# Side-chain chemistry at a nanobody interface with a PqqD family protein

A surface rich in charged side chains is already well solvated, so a binder must compensate for the water it displaces. The site considered here, on a PqqD family protein from an Acidimicrobiia bacterium, poses this problem: aspartates and glutamates lie on loops and strands beside helices that mix charged and nonpolar residues. All structures and effects described below come from computational prediction, and none has been measured.

Target sequence: MTKVGPTAEHLIETEVGGDISLYDPTSERVVVLNATASDIWRLCDGEQTLDEVIDLIAKAYDQRPDEIRPHVTTTIEQFREEGFLVS

Starting nanobody (VHH, 117 residues): DVQLVESGGGVVQPGGSLRLSCVASGYTFGINAMGWYRQAPGKEREKVAHIYRSGIAVYADSAKGRFTISRDESKNTVYLQMNSLRPEDTAAYYCRASVKSRGVDYWGQGTLVTVSS

Here is the predicted structure of the unmutated complex.
């Protein structure tokens, strides 16, 4: 039972032109997510597994899951590395 | 806080259709996803479908192919188009909104759907 997320509660989210901007007050850093990373971020709600996120993004972008898997996986690992996800 | 008001429930014959609506008001800016759960008498509440702010939709297996979730962002409204209804779809249908930045979910009071001859 390996769900992605939820996102960390301390982050302050804003939306600029459809792209998500994250402010982390603990590190005083701002991270701007591009369109694809923003879509992945919205799915990191603790209700989807990594494979489910990959399938949903692949369907949304009309690509094969295998083709998009490395990008989605890397993006989620980056969120985890930054401490942006609870799990 | 977020308030959710469902409408569109009723009594319909098997094979019929209904369209449920859920209007969100209050702090709607932070809503990440909206959707529908249902609970039949004596059963656990189960997910039916939900739609993320991006427009990406997720369906339960029981809903796939018969139900369509959609959203009107300008009206903070989500719809559930239910086709080919079966007696097994009889339940109270509840709207849910997820506000990711607060870690909380909001629920409506429900609308009844009865599928019987």
């Amino acid at each position: 039972m390996t769900k992605v997320g939820p996102t960390a509660e301390h982050l302050i989210e804003t939306e600029v032109g459809g792209d998500i901007s994250l402010y982390d007050p603990t590190s005083e850093r701002v991270v701007v997510l591009n369109a694809t990373a923003s879509d992945i971020w919205r799915l990191c709600d603790g209700e989807q597994t990594l494979d489910e996120v990959i399938d949903l993004i692949a369907k949304a972008y009309d690509q094969r899951p295998d083709e998009i898997r490395p990008h989605v996986t890397t993006t989620i690992e980056q969120f985890r590395e930054e401490g942006f996800l609870v799990s | 806080d977020v308030q959710l008001v469902e409408s569109g429930g009723g009594v319909v014959q098997p094979g019929g259709s209904l369209r449920l609506s859920c209007v969100a008001s209050g702090y709607t800016f932070g809503i990440n996803a909206m959707g529908w759960y249902r609970q039949a008498p004596g059963k656990e509440r189960e997910k039916v479908a939900h739609i993320y702010r991006s427009g990406i939709a997720v369906y339960a297996d029981s809903a796939k192919g018969r139900f369509t979730i959609s959203r009107d962002e300008s009206k903070n409204t989500v719809y559930l188009q239910m086709n080919s209804l079966r007696p097994e779809d009889t339940a109270a249908y509840y709207c849910r909104a997820s506000v990711k930045s607060r870690g909380v979910d909001y629920w409506g009071q429900g609308t009844l759907v009865t599928v019987s001859s």

Numbering is sequential along each chain and follows no antibody scheme. Target residues are always identified as such, and all others belong to the binder. Each design is made from and compared with the template, the best design up to that point.

## G55N

G55N is likely, relative to the starting nanobody, beneficial for binding the target. Neither glycine nor asparagine at this CDR2 position makes a persistent contact, so the contacts do not explain the gain. Replacing a flexible glycine may steady the loop. G55N enters the template.

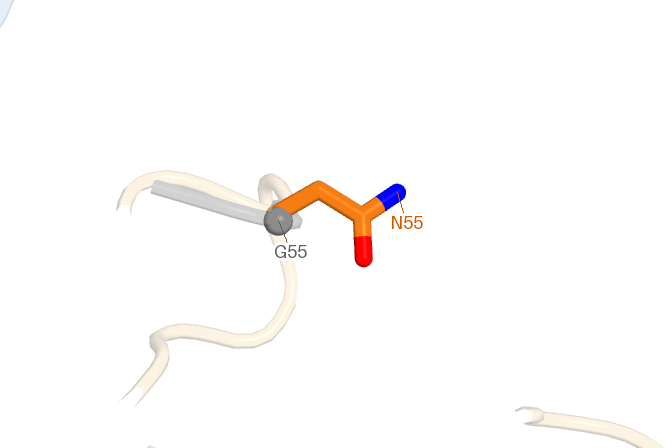
G55N, with the old side chain in gray and the new one in orange; target residues, blue in close-ups, are too distant to be drawn here. Here and below, any dashes link polar atoms that lie close in one sampled model; the text goes by what most predictions agree on, which may be fewer bonds.

## N55D/V58N/S101L/R102Y

Under N55D/V58N/S101L/R102Y, predicted affinity for the target falls sharply. In the template, V58 of CDR2 rests against target L56, while in CDR3, S101 grazes target T7 and E13 and R102 grazes target E9. The mutant cannot be placed reliably on the target. It makes a nonpolar contact residue polar, adds an acid and removes a base, all plausibly costly at this acidic site, but the effects cannot be separated. The template is unchanged.

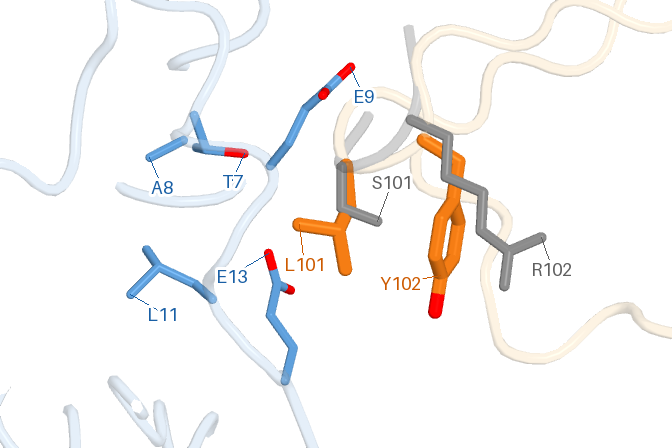
S101L and R102Y, laid onto the template's pose, with target T7, A8, E9, L11 and E13.

## V58K

Carrying V58K, the binder forms an interaction with the target that is predicted to be weaker than that of the template. Like valine, the lysine lies against target L56, and it adds a hydrogen bond to target Q48 and a salt bridge to target E52. These additions alone would suggest a gain; they may fail to repay the cost of desolvating and ordering a long, charged side chain. The template keeps V58.

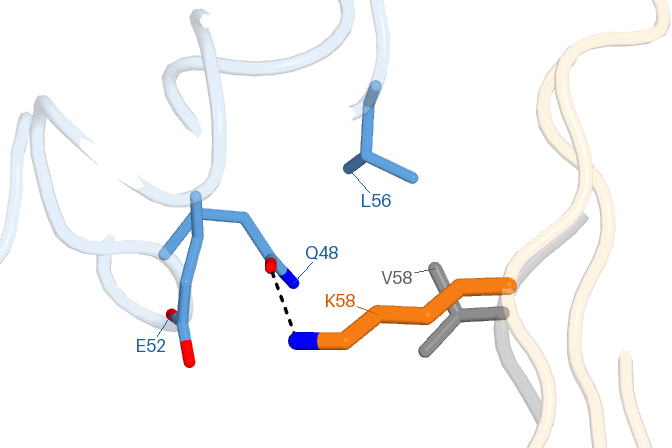
V58K with target Q48, E52 and L56.

## K100W

K100W appears strongly detrimental to predicted binding. K100 of CDR3 sits against target T7, whereas the tryptophan mutant has no dependable binding geometry. A rigid indole may not fit where a flexible lysine does, and the positive charge may be missed near target E13. K100 is retained.

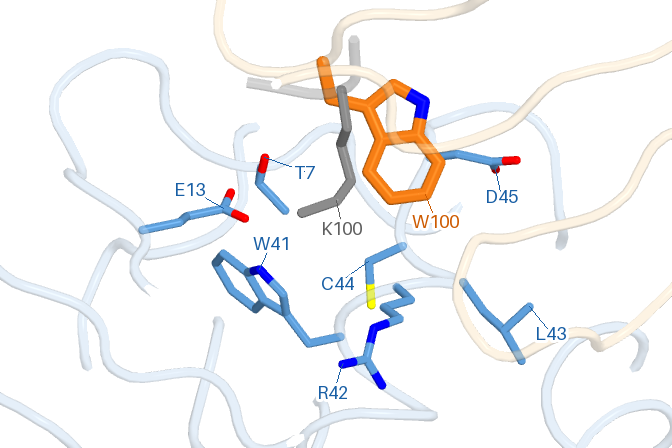
K100W with target T7, E13 and W41 through D45.

## I56T/S101W

With I56T/S101W, the binder is expected to bind the target far less avidly. I56 of CDR2 covers a nonpolar helical patch formed by target L43, L56 and A60, while S101 only brushes target T7 and E13. No convincing complex is obtained for the mutant. The smaller, polar threonine may cover the patch poorly, or tryptophan may crowd the CDR3 edge of the interface. Neither mutation is kept.

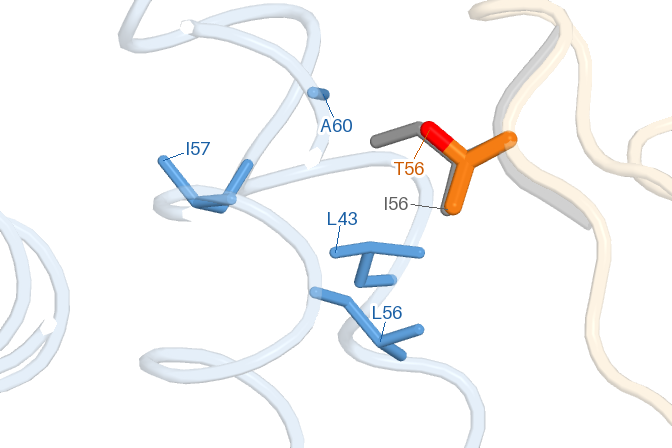
I56T, laid onto the template's pose, with target L43, L56, I57 and A60.

## S54R/S98E

S54R/S98E is predicted to be, relative to the template, highly detrimental to binding the target. S54 of CDR2 lightly contacts target D39 and R42, and S98 of CDR3 has no regular partner. The mutant's placement is uncertain, so the cause can only be inferred: R54 could be repelled by target R42, and E98 by the target's acidic loops. Both serines remain.

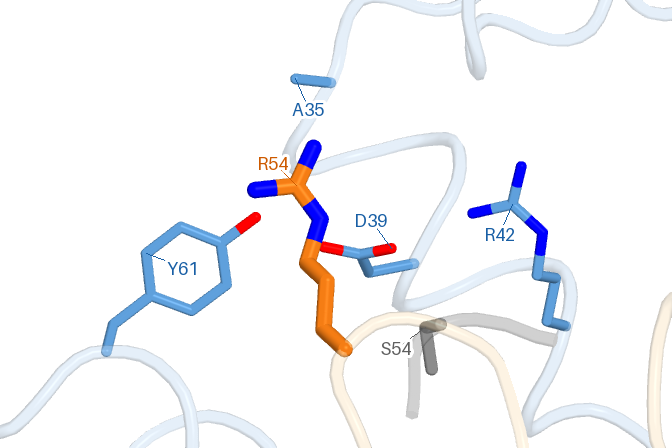
S54R with target A35, D39, R42 and Y61.

## N32D

Under N32D, computed affinity for the target drops steeply. N32 of CDR1 forms a hydrogen bond to the backbone of target R42, and the mutant yields no well-defined complex. Aspartate has nearly the same shape but lacks the amide donor, and it would bring a negative charge near target D45. Either difference could account for the loss. N32 stays.

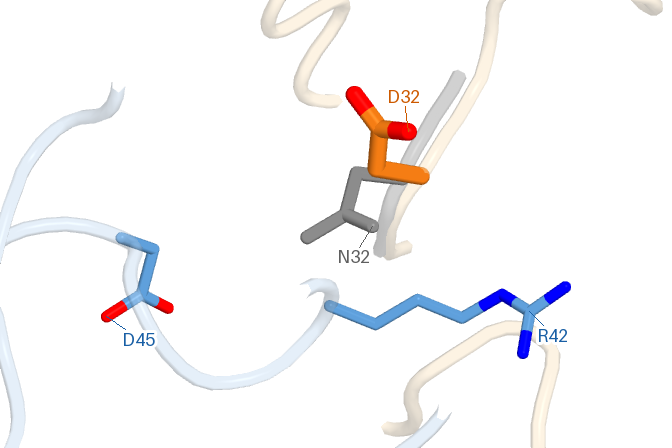
N32D with target R42 and D45.

## F29L/S101N

Carrying F29L/S101N, the binder forms a modelled interaction that roughly matches that of the template. Position 29 of CDR1 has no lasting contact as either residue. Position 101 exchanges glancing contacts with target T7 and E13 for equally light ones with target E9, L11 and E13, consistent with a peripheral role. The mutations are not carried forward.

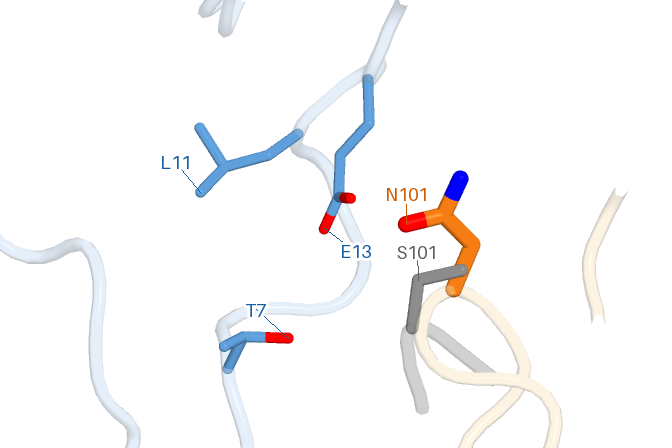
S101N with target T7, L11 and E13.

## S98K/G103N

S98K/G103N appears beneficial to predicted binding. Neither original CDR3 residue engages the target consistently. K98 now lies along target E47, forms a salt bridge with it and donates a hydrogen bond to the backbone of target D45, while N103 just reaches target E9. The contacts suggest that lysine complements this acidic loop, although a contribution from N103 cannot be excluded. Both mutations join the template.

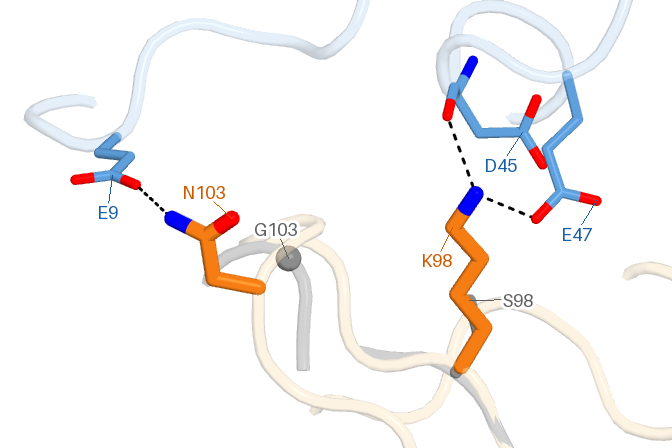
S98K and G103N with target E9, D45 and E47.

## K98D

With K98D, the binder is predicted to bind the target much less avidly. The salt bridge and packing with target E47 disappear, as does the backbone hydrogen bond, and the new carboxylate sits close to that of target D45. This single mutation shows that position 98 matters in the model, probably because attraction becomes repulsion. The template keeps K98.

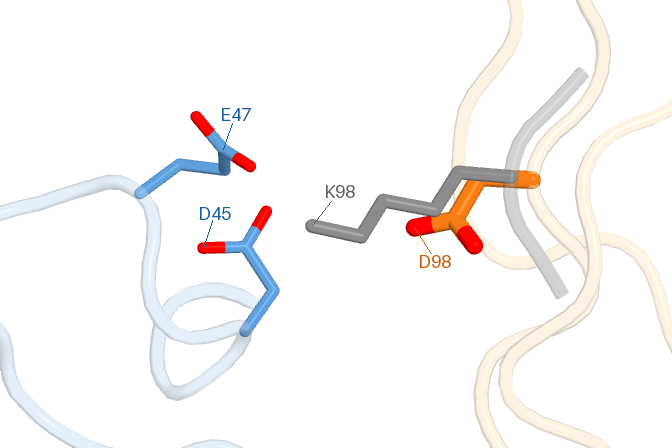
K98D with target D45 and E47.

## R53Y/A57Y/R102K/N103D

R53Y/A57Y/R102K/N103D is likely, relative to the template, very detrimental to binding the target. In the template, R53 of CDR2 forms a salt bridge with target E15, despite lying near the similarly charged target R42. A57, R102 and N103 make marginal contacts with target L56, T7 and E9, respectively. The model finds no trustworthy arrangement for the mutant. Loss of the salt bridge and an acid beside target E9 are both plausible causes, but neither is isolated. The template is unchanged.

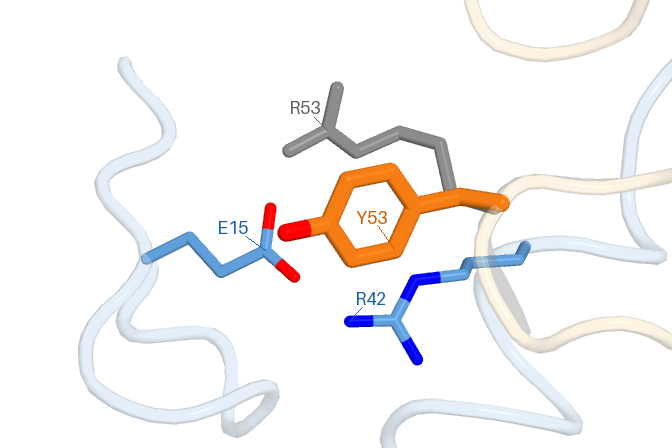
R53Y with target E15 and R42.

## S54E/N103R

Under S54E/N103R, predicted affinity for the target goes up. Where N103 only skims target E9, R103 forms a salt bridge with it, lies against target P6 and E9, and hydrogen bonds to the backbone of target T7. E54 gives up the serine's faint contacts with target D39 and R42.

Other contacts shift as well. R53 moves its salt bridge from target E15 to target D39, I56 trades target L56 for target D39, and K100 loses a salt bridge to target E13. The reach and charge of R103 offer a reasonable explanation, but S54E may contribute indirectly. Both mutations enter the template.

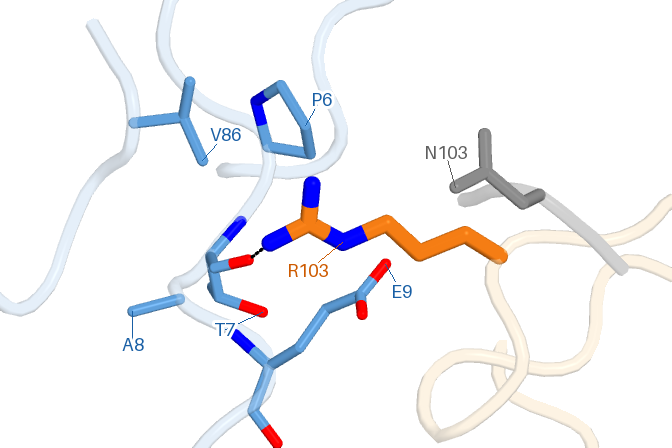
N103R with target P6, T7, A8, E9 and V86.

## A57H

Carrying A57H, the binder forms an interaction that is computed to be weaker than that of the template. Both residues at this CDR2 position make only slight contact with target L56. Elsewhere, R53 leans on target R42 in place of target D39, and K100 gains contact with target W41. The larger side chain may nudge CDR2, but the contacts give no clear cause. A57 is retained.

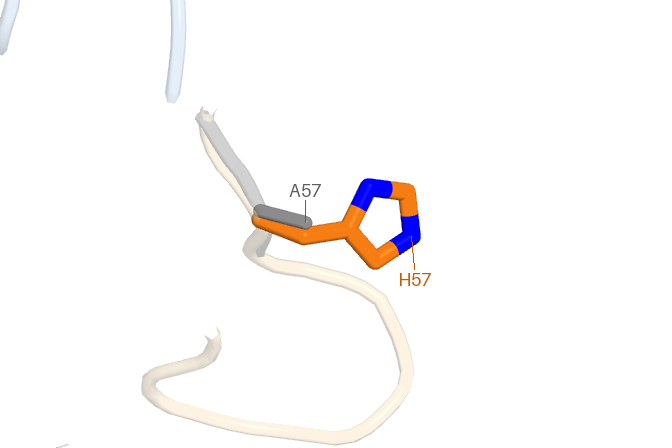
A57H, with no target residue close enough to be drawn.

## V58K on the updated template

V58K appears detrimental to predicted binding on this template too. The lysine again reaches target Q48 and E52, and this time the packing against target L56 is lost. R53 also gains contact with target R42, and K100 a salt bridge to target E13. Because the earlier V58K design keeps its contact with target L56 and still fares worse, that loss cannot explain both results. The template keeps V58.

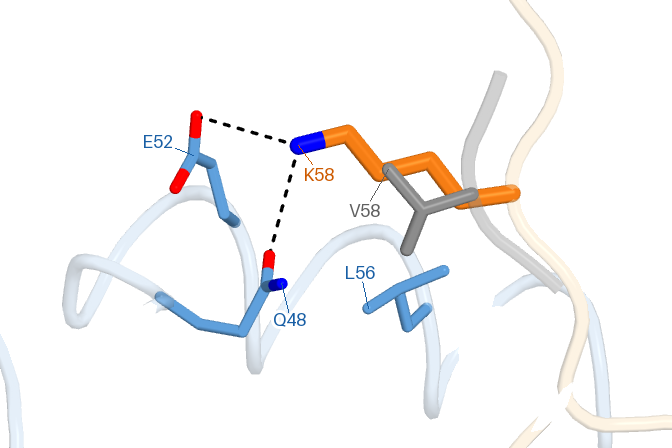
V58K on the updated template, with target Q48, E52 and L56.

## F29S

With F29S, the binder may well bind the target about as before, according to the prediction. Neither phenylalanine nor serine holds a contact with the target, although R53 gains one with target R42. Together with F29L/S101N, this suggests that the interface depends little on side-chain size at position 29. The template is unchanged.

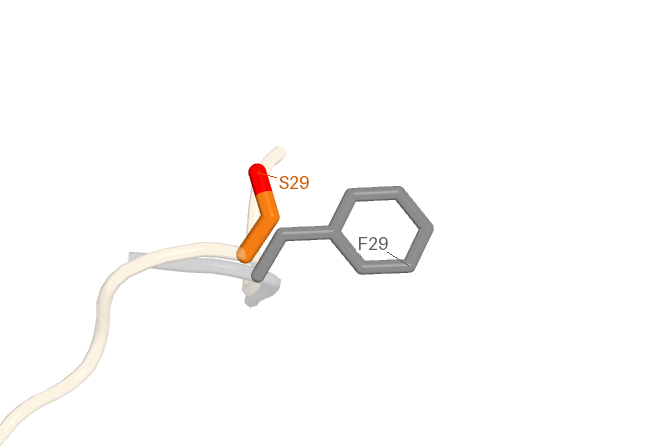
F29S, with no target residue near enough to be shown.

## F29S/V58K/S101P/V104I

F29S/V58K/S101P/V104I is predicted to be, relative to the template, beneficial for binding the target. K58 exchanges packing against target L56 for a hydrogen bond to target Q48 and a salt bridge to target E52. P101 newly brushes target T7 and E9, while positions 29 and 104 remain without stable contacts.

K100 gains salt bridges to target E13 and E15. K98 now rests against target D45 but loses its hydrogen bond and salt bridge to that residue, and framework K47 loses its salt bridge to target E47.

Since F29S alone is neutral and V58K alone is unfavorable, the gain presumably involves S101P, V104I or the combination. Proline may restrict CDR3 to a shape that presents its basic side chains well, but no design isolates this effect. All four mutations are kept.

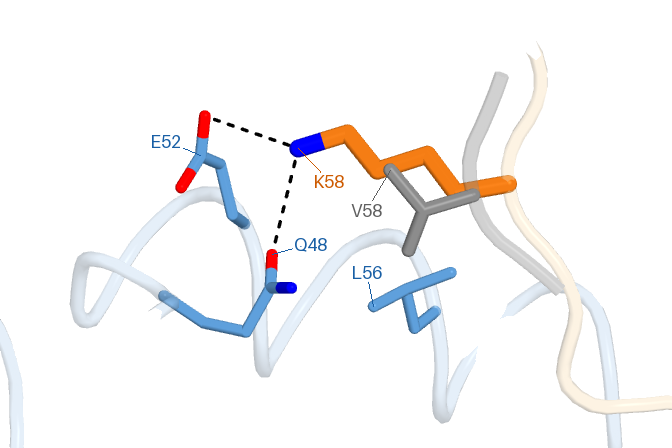
V58K in the combined design, with target Q48, E52 and L56.

## The resulting nanobody

The best design overall carries F29S/S54E/G55N/V58K/S98K/S101P/G103R/V104I. It is predicted to bind far better than the starting nanobody, and its interface is modelled with confidence.

Final sequence: DVQLVESGGGVVQPGGSLRLSCVASGYTSGINAMGWYRQAPGKEREKVAHIYRENIAKYADSAKGRFTISRDESKNTVYLQMNSLRPEDTAAYYCRAKVKPRRIDYWGQGTLVTVSS

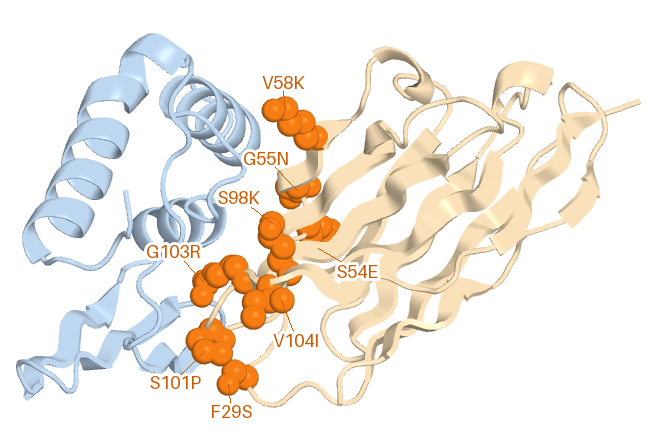
The whole final complex, with the target in pale blue, the binder in pale orange and the side chains that differ from the start as orange spheres.

## What the target wants from a binder

The predictions favor long, basic side chains in CDR3, facing the target's acidic loops and strands. In the final model, R96 and K98 pair with target E47, K100 with target E13 and E15, and R102 with target E9. R103 now pairs with target E13 and hydrogen bonds to target T7.

CDR1 and CDR2 supply more varied chemistry. An amide is favored at position 32, bonding to the backbone of target R42. The nonpolar I56 covers target L43 and A60, and the basic R53 pairs with target D39, although both are changed only alongside other residues. Y52, which is never varied, lays its ring against target R42, L43 and D45 and hydrogen bonds to target D45 and Q48. At position 58, valine is preferred in single comparisons, and lysine succeeds only in combination, so a new salt bridge does not by itself imply a predicted gain.

The predictions disfavor aspartate at positions 32 and 98, tryptophan at 100 and, less severely, histidine at 57. Designs that include I56T or R53Y also fare poorly. Charge appears to matter according to where it sits: an acid is accommodated at position 54, where it makes no sustained contact, but is best kept away from target D45 and E47.